# Nanobody substitutions against a YCII-related domain-containing protein

The target is a YCII-related domain-containing protein from unclassified Armatimonadota.

Target sequence: MIASLILAGISALAMTVPNKVSAQEPEFKMRNYILCVLETAPNAPLVESVVLNELQADHLEFLEGLRKQKRALAIGPLEEAGTMRGLVFFDAEKVDKPKEWMASEPMIKRGLLKPRFVTWYASDKTFRPGGEFLDLEALWFAKLDRPEGLPALDAATSQALGEAHMANINLMAKEEILLAAGPMGEDAGNWRGIYIFADRERAEIEAAVMRDAMFKQGRLKLGLYRWYTSRGTFGPVEGS

Starting nanobody, numbered sequentially: EVQLVESGGGLVQAGGSLRLSCVASGIRLSRSETAWYRQPPGNERDWVATIIVWWMFYADSVKGRFTVSRDNAKNTLYLQMNSLEPEDTATYYCWDKKRDIWGQGTLVTVSS

Backbone model:
Amino acid sequence: MIASLILAGISALAMTVPNKVSAQEPEFKMRNYILCVLETAPNAPLVESVVLNELQADHLEFLEGLRKQKRALAIGPLEEAGTMRGLVFFDAEKVDKPKEWMASEPMIKRGLLKPRFVTWYASDKTFRPGGEFLDLEALWFAKLDRPEGLPALDAATSQALGEAHMANINLMAKEEILLAAGPMGEDAGNWRGIYIFADRERAEIEAAVMRDAMFKQGRLKLGLYRWYTSRGTFGPVEGS
Amino acid sequence: EVQLVESGGGLVQAGGSLRLSCVASGIRLSRSETAWYRQPPGNERDWVATIIVWWMFYADSVKGRFTVSRDNAKNTLYLQMNSLEPEDTATYYCWDKKRDIWGQGTLVTVSS
Repeated sequence: MIASLILAGISALAMTVPNKVSAQEPEFKMRNYILCVLETAPNAPLVESVVLNELQADHLEFLEGLRKQKRALAIGPLEEAGTMRGLVFFDAEKVDKPKEWMASEPMIKRGLLKPRFVTWYASDKTFRPGGEFLDLEALWFAKLDRPEGLPALDAATSQALGEAHMANINLMAKEEILLAAGPMGEDAGNWRGIYIFADRERAEIEAAVMRDAMFKQGRLKLGLYRWYTSRGTFGPVEGS
Repeated sequence: EVQLVESGGGLVQAGGSLRLSCVASGIRLSRSETAWYRQPPGNERDWVATIIVWWMFYADSVKGRFTVSRDNAKNTLYLQMNSLEPEDTATYYCWDKKRDIWGQGTLVTVSS
């Protein structure tokens, strides 16, 4: 698994404030999180609009409950993301509890949504407490996929690409465009990573990503989706 | 230039229904947080309902009676108001949160 890329940028930032070492330098560690992607269920039943409105209200109440119970760290809908309708990032390192909790979710029970659980490895400083549940802000959720059938690289080429990949991630974090990043666990197959970007123009984000030879050479593909979550859940890497 | 234009207001008897429309230009409502507010005569504006992407939520005073919806093809926000009460009498406005832009409003009068 490729190491977390925010870690290097955070370490560099810590070294820039020597006179405030103990009070100003944040400590962080990498950890697993469980992400649930809420997807449109295959063969979802047709539901009358009155019933759908009630299910949507119950859905929001359930999700708010996950936050109030401190089970979820970030929750919100995706815009124009195909079958991916929303994300729930859990404060959990193993799937058992999130899977148990989501079994009671009203739209999942009714067969309108299907949960997909994946492991994500990221900084323990990734998520902030955030504001009110429904005081939403817009961000970008980036899904990084590895295409099938890529030729193997020799060790030197692979190492050079990895170093350039890490350098661009650290640069994007320093530019405050990248708010979070981390690799997926082995349970995600060709889905290799997530970026969370600030509310910038799509073209600006795509240009920053394309500085990375991994993307230029087609070794990673970018899926970039508008994502809404409670305001203040994410912020600039270190020094927020 | 971003513009929001409400319509569909009028006089209705208590227990009746109305559907308000808010036609947007210069923005895509499917990519916005938009809301309905209302201003009763001589009072401040009160929040009524919000739609973000596919999430919809309401003030307690209208929950179960009002429904917000959006037609992306027509770039139009709707407010379906059922079981109207005299206390629902107000000028109704749509609002774009990001740009802090209001429509001109449409008057709803509910007679007893």

All structures and effects of sequence changes here are computed predictions, not measurements.

## The three binding loops

Trial 1. What happens when the starting nanobody receives S32A in CDR1 and K97E in CDR3?

Result: The design ranks far worse, with no reliable model of the complex. Binder Ser32 has no steady contact to lose, but Lys97 forms a salt bridge with target Asp135. Glutamate would probably repel that aspartate, though the two substitutions are not tested separately.

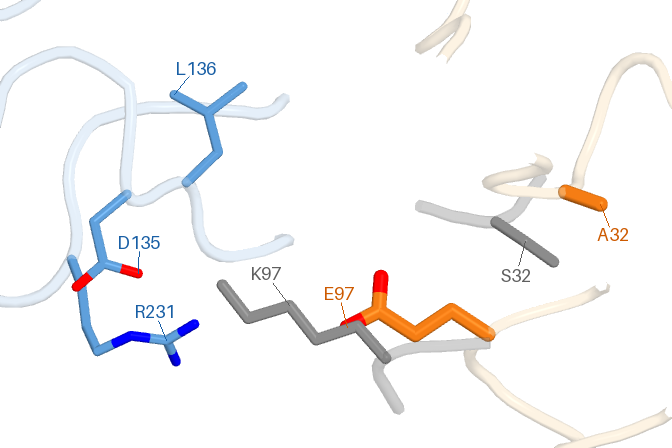
S32A and K97E with target Asp135, Leu136 and Arg231, showing old side chains in gray, new ones in orange and target residues in blue. Only one of the repeated predictions is pictured each time, with dashes for its possible hydrogen bonds; the discussion ignores those that don't recur across predictions.

Trial 2. What if S32A is paired with V53A in CDR2?

Result: Predicted affinity rises, and both substitutions are kept. Binder Ala32 grazes target Tyr228, while Ala53 retains valine's contacts with target Pro77, Glu79 and Tyr228. Binder Arg31 stops packing against target Glu79, but Ser30 gains a hydrogen bond to target Glu80, and binder Arg70 and Lys98 gain salt bridges to target Glu79 and Asp199, respectively. Smaller side chains may let the loops settle closer.

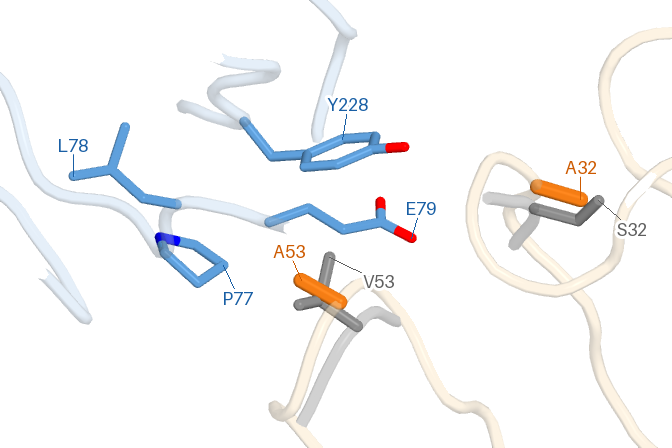
S32A and V53A near target Pro77, Glu79 and Tyr228.

Trial 3. How do I52V and M56K, both in CDR2, affect the best design so far?

Result: The pair ranks better and is carried forward. Like isoleucine, binder Val52 rests against target Leu136 and Tyr228. Lys56 only brushes target Gln56 and Leu60, and the backbone hydrogen bonds from binder positions 54 and 56 to Gln56 disappear. Binder Ala53 gains one to target Glu79, suggesting a shift of the loop that could come from either substitution.

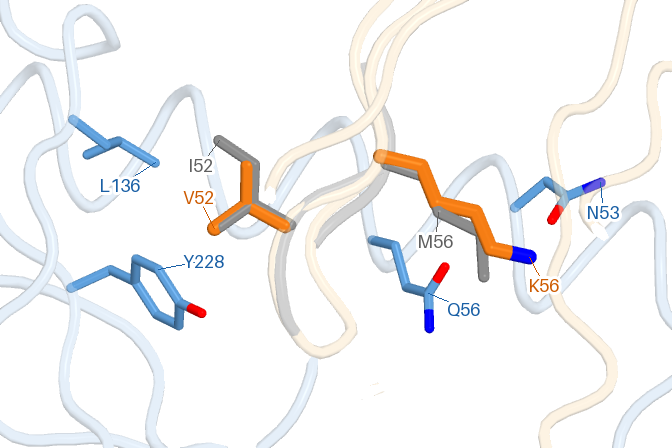
I52V and M56K near target Gln56, Leu136 and Tyr228.

Trial 4. What follows from R31P in CDR1 together with A53Q?

Result: The combination is computed to be highly unfavorable, and no dependable pose emerges. Proline removes binder Arg31's salt bridge to target Glu80 and constrains the backbone. Glutamine may crowd the space that binder Ala53 occupies beside target Pro77, Glu79 and Tyr228. Either could be responsible.

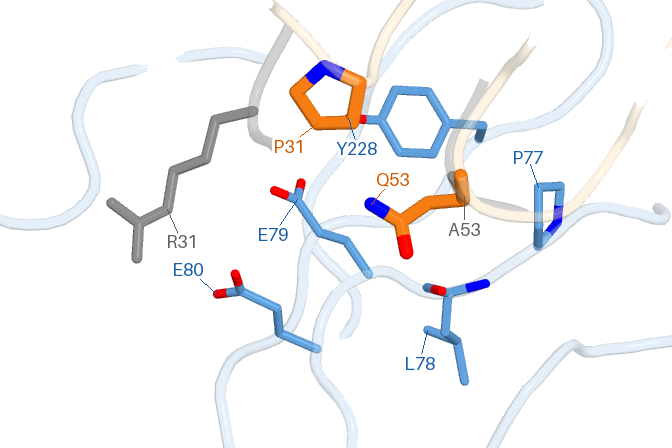
R31P and A53Q with target Pro77, Glu79, Glu80 and Tyr228.

Trial 5. How does the design fare with S30D in CDR1 and W55L in CDR2?

Result: Predicted affinity falls sharply, and the complex cannot be modelled with confidence. Binder Trp55 covers a largely hydrophobic target patch of Leu60, Leu63, Ile75, Gly76, Pro77, Phe133, Leu134 and Leu136, probably too broad for leucine. Aspartate also puts a negative charge where binder Ser30 hydrogen-bonds to the acidic target Glu80.

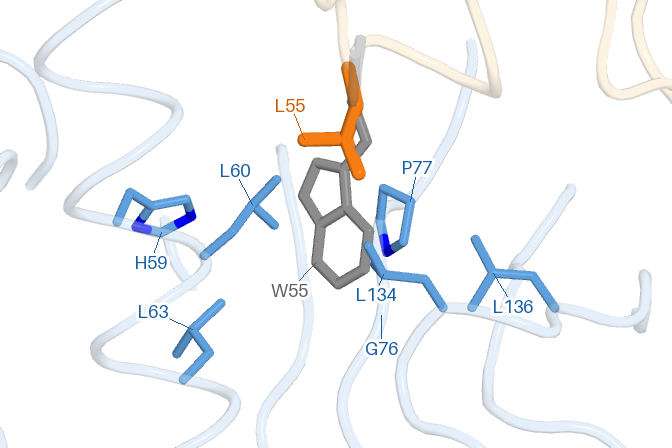
W55L among target Leu60, Leu63, Pro77, Leu134 and Leu136.

Trial 6. What is the effect of K56R in CDR2 with K97T in CDR3?

Result: Together they are expected to reduce affinity. Binder Arg56 stays peripheral, lightly touching target Asn53, Gln56 and Leu60. Thr97 makes no lasting contact, so the salt bridge to target Asp135 is gone. That is the likelier cause, even though a like-charge encounter with target Arg231 also disappears.

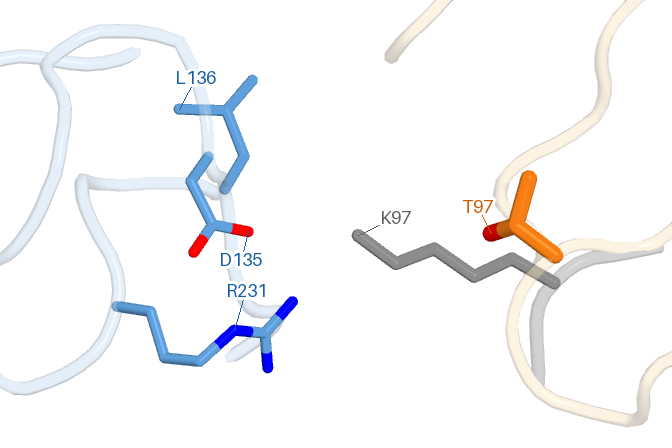
K97T near target Asp135, Leu136 and Arg231.

## The tip of CDR2

Trial 7. What does W54G do on its own?

Result: It is predicted to diminish binding greatly. Binder Trp54 lies against target Gln56, His59, Pro77, Arg85 and Met107, and hydrogen-bonds to the Arg85 backbone. Glycine manages only faint contact with Gln56 and Pro77. The large ring, with its hydrogen-bond donor, appears to anchor the loop.

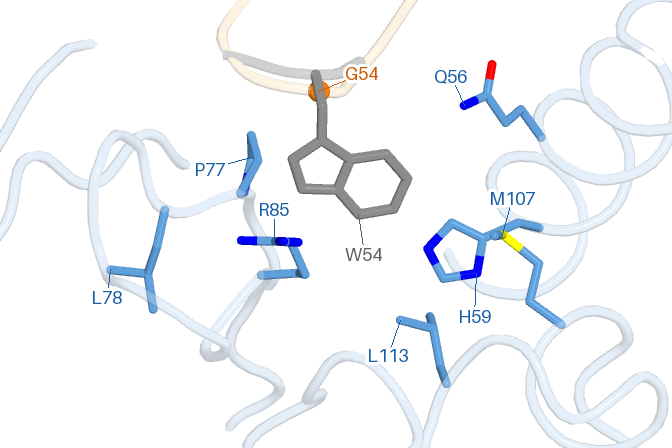
W54G among target Gln56, His59, Pro77, Arg85 and Met107.

Trial 8. And W54S, combined with K98Y in CDR3?

Result: This design ranks far worse. Binder Ser54 just skims target Gln56, Pro77 and Arg85, without tryptophan's hydrogen bond. Binder Tyr98 packs against target Ala138 and removes a positive charge near target Arg226, but any benefit is probably swamped by the missing ring.

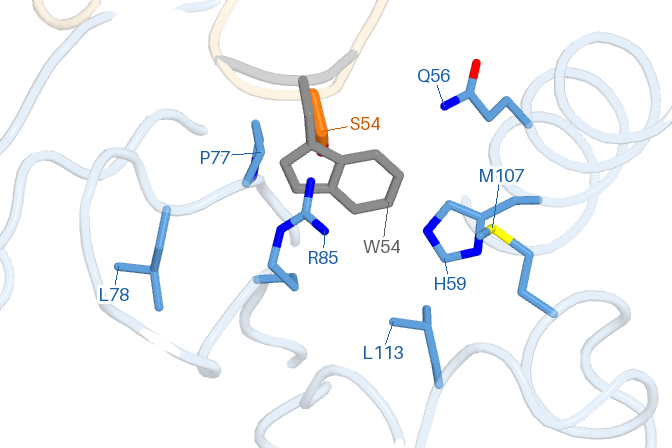
W54S among target Gln56, His59, Pro77, Arg85 and Met107.

Trial 9. What happens when the neighboring tryptophans undergo W54M and W55Y?

Result: Predicted affinity drops steeply, with no trustworthy pose. At binder position 54, methionine is hydrophobic but lacks the flat ring and its donor. At 55, tyrosine is aromatic but smaller. Both target patches may be underfilled, although the two effects cannot be separated.

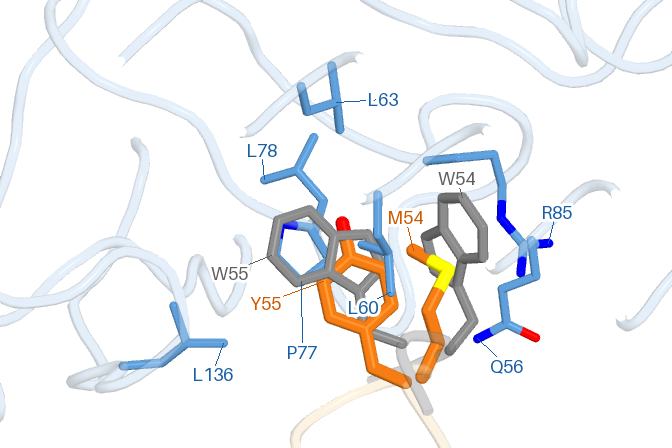
W54M and W55Y near target Gln56, Leu60, Pro77, Arg85 and Leu136.

Trial 10. What about W55Y with F57E, also in CDR2?

Result: The pair is computed to be strongly unfavorable. Binder Tyr55 reaches target Leu60, Gly76, Pro77 and Leu134 but misses Leu63, Ile75, Phe133 and Leu136. Binder Phe57 covers target Leu60, Leu134 and Leu136, whereas glutamate meets only Leu134 and brings charge to a nonpolar surface. Binder Ser30 gains packing with target Glu79, but Ala53 loses its backbone hydrogen bond there.

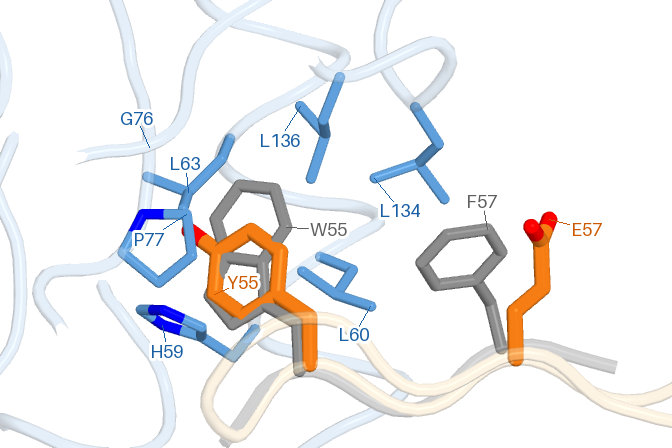
W55Y and F57E near target Leu60, Leu63, Pro77, Leu134 and Leu136.

## Around target Tyr228 and Glu79

Trial 11. How does A53Y alone compare with the best design so far?

Result: It ranks far worse. Binder Tyr53 still touches target Glu79 but gives up Pro77, Tyr228 and the backbone hydrogen bond. Binder Ser30 loses its bond to target Glu80, and Trp54 and Trp55 lose target Met107 and Leu134, respectively. The ring seems too bulky, displacing its neighbors.

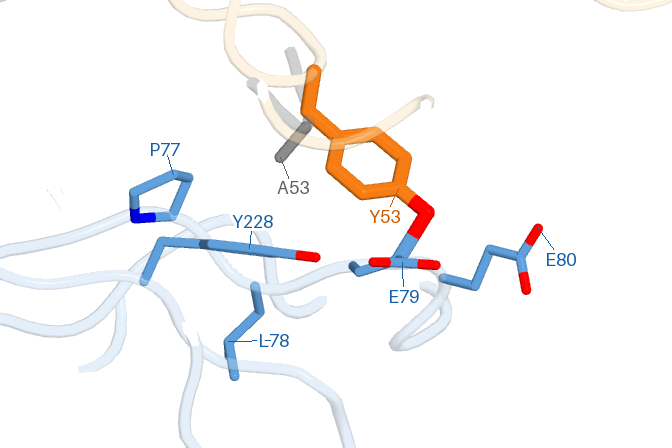
A53Y near target Pro77, Glu79 and Tyr228.

Trial 12. What comes of E33V in CDR1?

Result: Predicted affinity is essentially unchanged, and the substitution is not kept. Binder Glu33 hardly reaches target Leu136, while valine packs against target Tyr228. Binder Arg31 gains contact with target Trp140 and a backbone hydrogen bond to Arg226. However, binder Ser30 trades its bond to target Glu80 for packing on Glu79, and binder Trp55 loses target Leu134. Gains and losses may cancel.

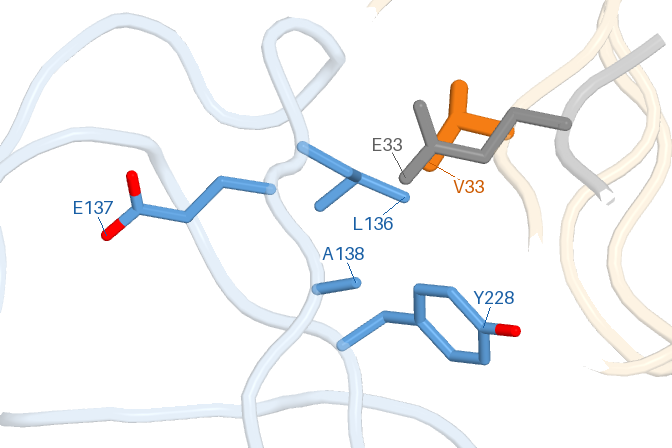
E33V near target Leu136, Glu137 and Tyr228.

Trial 13. What if V52I restores the original CDR2 residue?

Result: The reversal is predicted to diminish binding. Both side chains meet target Leu136 and Tyr228, so direct contacts do not explain the difference. Binder Lys56 and Asn72 gain hydrogen bonds, but Ser30 loses its bond to target Glu80 and binder Trp55 loses target Ile75. The extra carbon may nudge the loop, suggesting that I52V helped in trial 3.

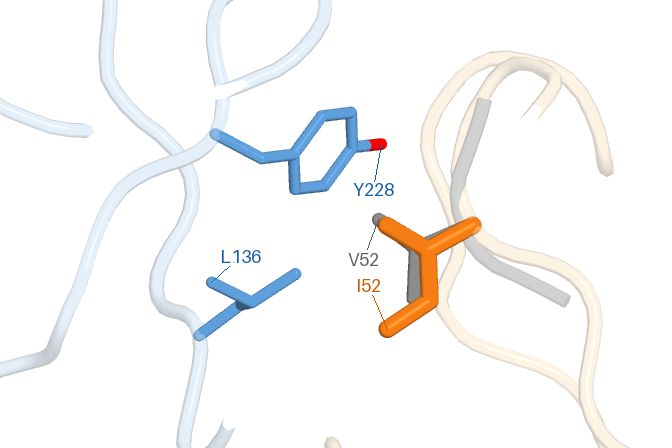
V52I beside target Leu136 and Tyr228.

Trial 14. How does E33I fare?

Result: It is expected to enhance affinity and joins the best design so far. Binder Ile33 packs against target Leu136, Glu137 and Tyr228, while Trp55 keeps its contacts. Binder Arg31 engages target Trp140 and Arg226, as it does with Val33. Since valine also removes the charge without a net gain, isoleucine's longer reach probably matters.

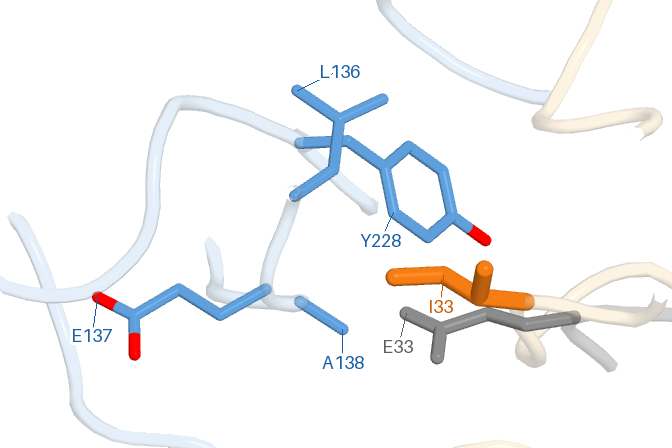
E33I near target Leu136, Glu137 and Tyr228.

Trial 15. What do S30I and R31K do in CDR1?

Result: The design ranks worse. Binder Ile30 adds contact with target Glu80. Lys31 keeps the backbone hydrogen bond to target Arg226 but lacks arginine's packing against Trp140 and Arg226. Binder Ala53 also loses its bond to target Glu79, and Lys98 its packing on target Asp199. These losses may outweigh the added contact.

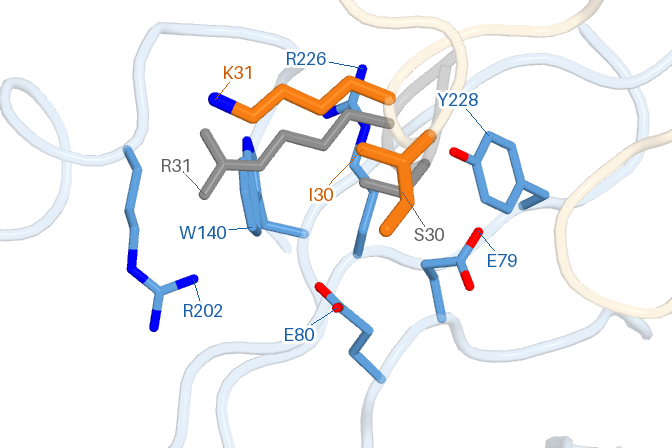
S30I and R31K near target Glu79, Glu80, Trp140 and Arg226.

## What this target wants

The best design overall comes from trial 14 and carries S32A, E33I, I52V, V53A and M56K. It ranks far better than the start, with a confidently predicted interface.

Its sequence: EVQLVESGGGLVQAGGSLRLSCVASGIRLSRAITAWYRQPPGNERDWVATIVAWWKFYADSVKGRFTVSRDNAKNTLYLQMNSLEPEDTATYYCWDKKRDIWGQGTLVTVSS

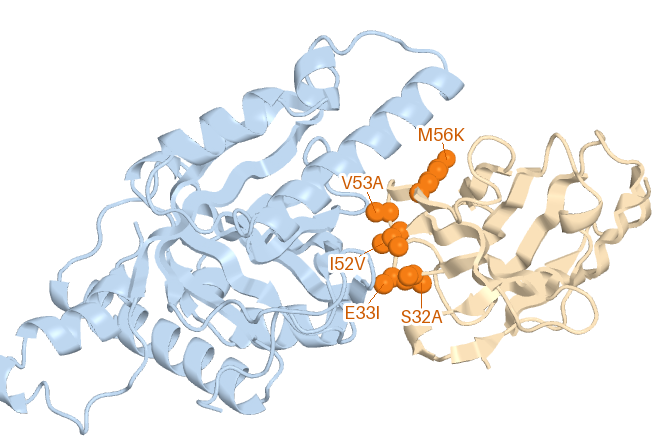
The whole complex, with the target pale blue, the binder pale orange and side chains that differ from the start as orange spheres.

The predictions favor an aromatic CDR2 core: binder Trp54 against target His59, Pro77, Arg85 and Met107, and binder Trp55 and Phe57 over the patch around target Leu60, Leu134 and Leu136. Only Trp54 is tested alone, but every design replacing any of these rings ranks far worse.

Near target Tyr228, they favor closely fitted nonpolar side chains on the binder: valine at 52, alanine at 53 and isoleucine at 33. At the edges, the preferred model has binder Arg70, Lys97 and Lys98 paired with target Glu79, Asp135 and Asp199, respectively, and binder Arg31 against target Trp140 and Arg226.

On the binder, the predictions argue against shrinking the CDR2 aromatics, adding bulk at 52 or 53 and, less certainly, removing the positive charge at 97 or placing an acid at 30 or 57.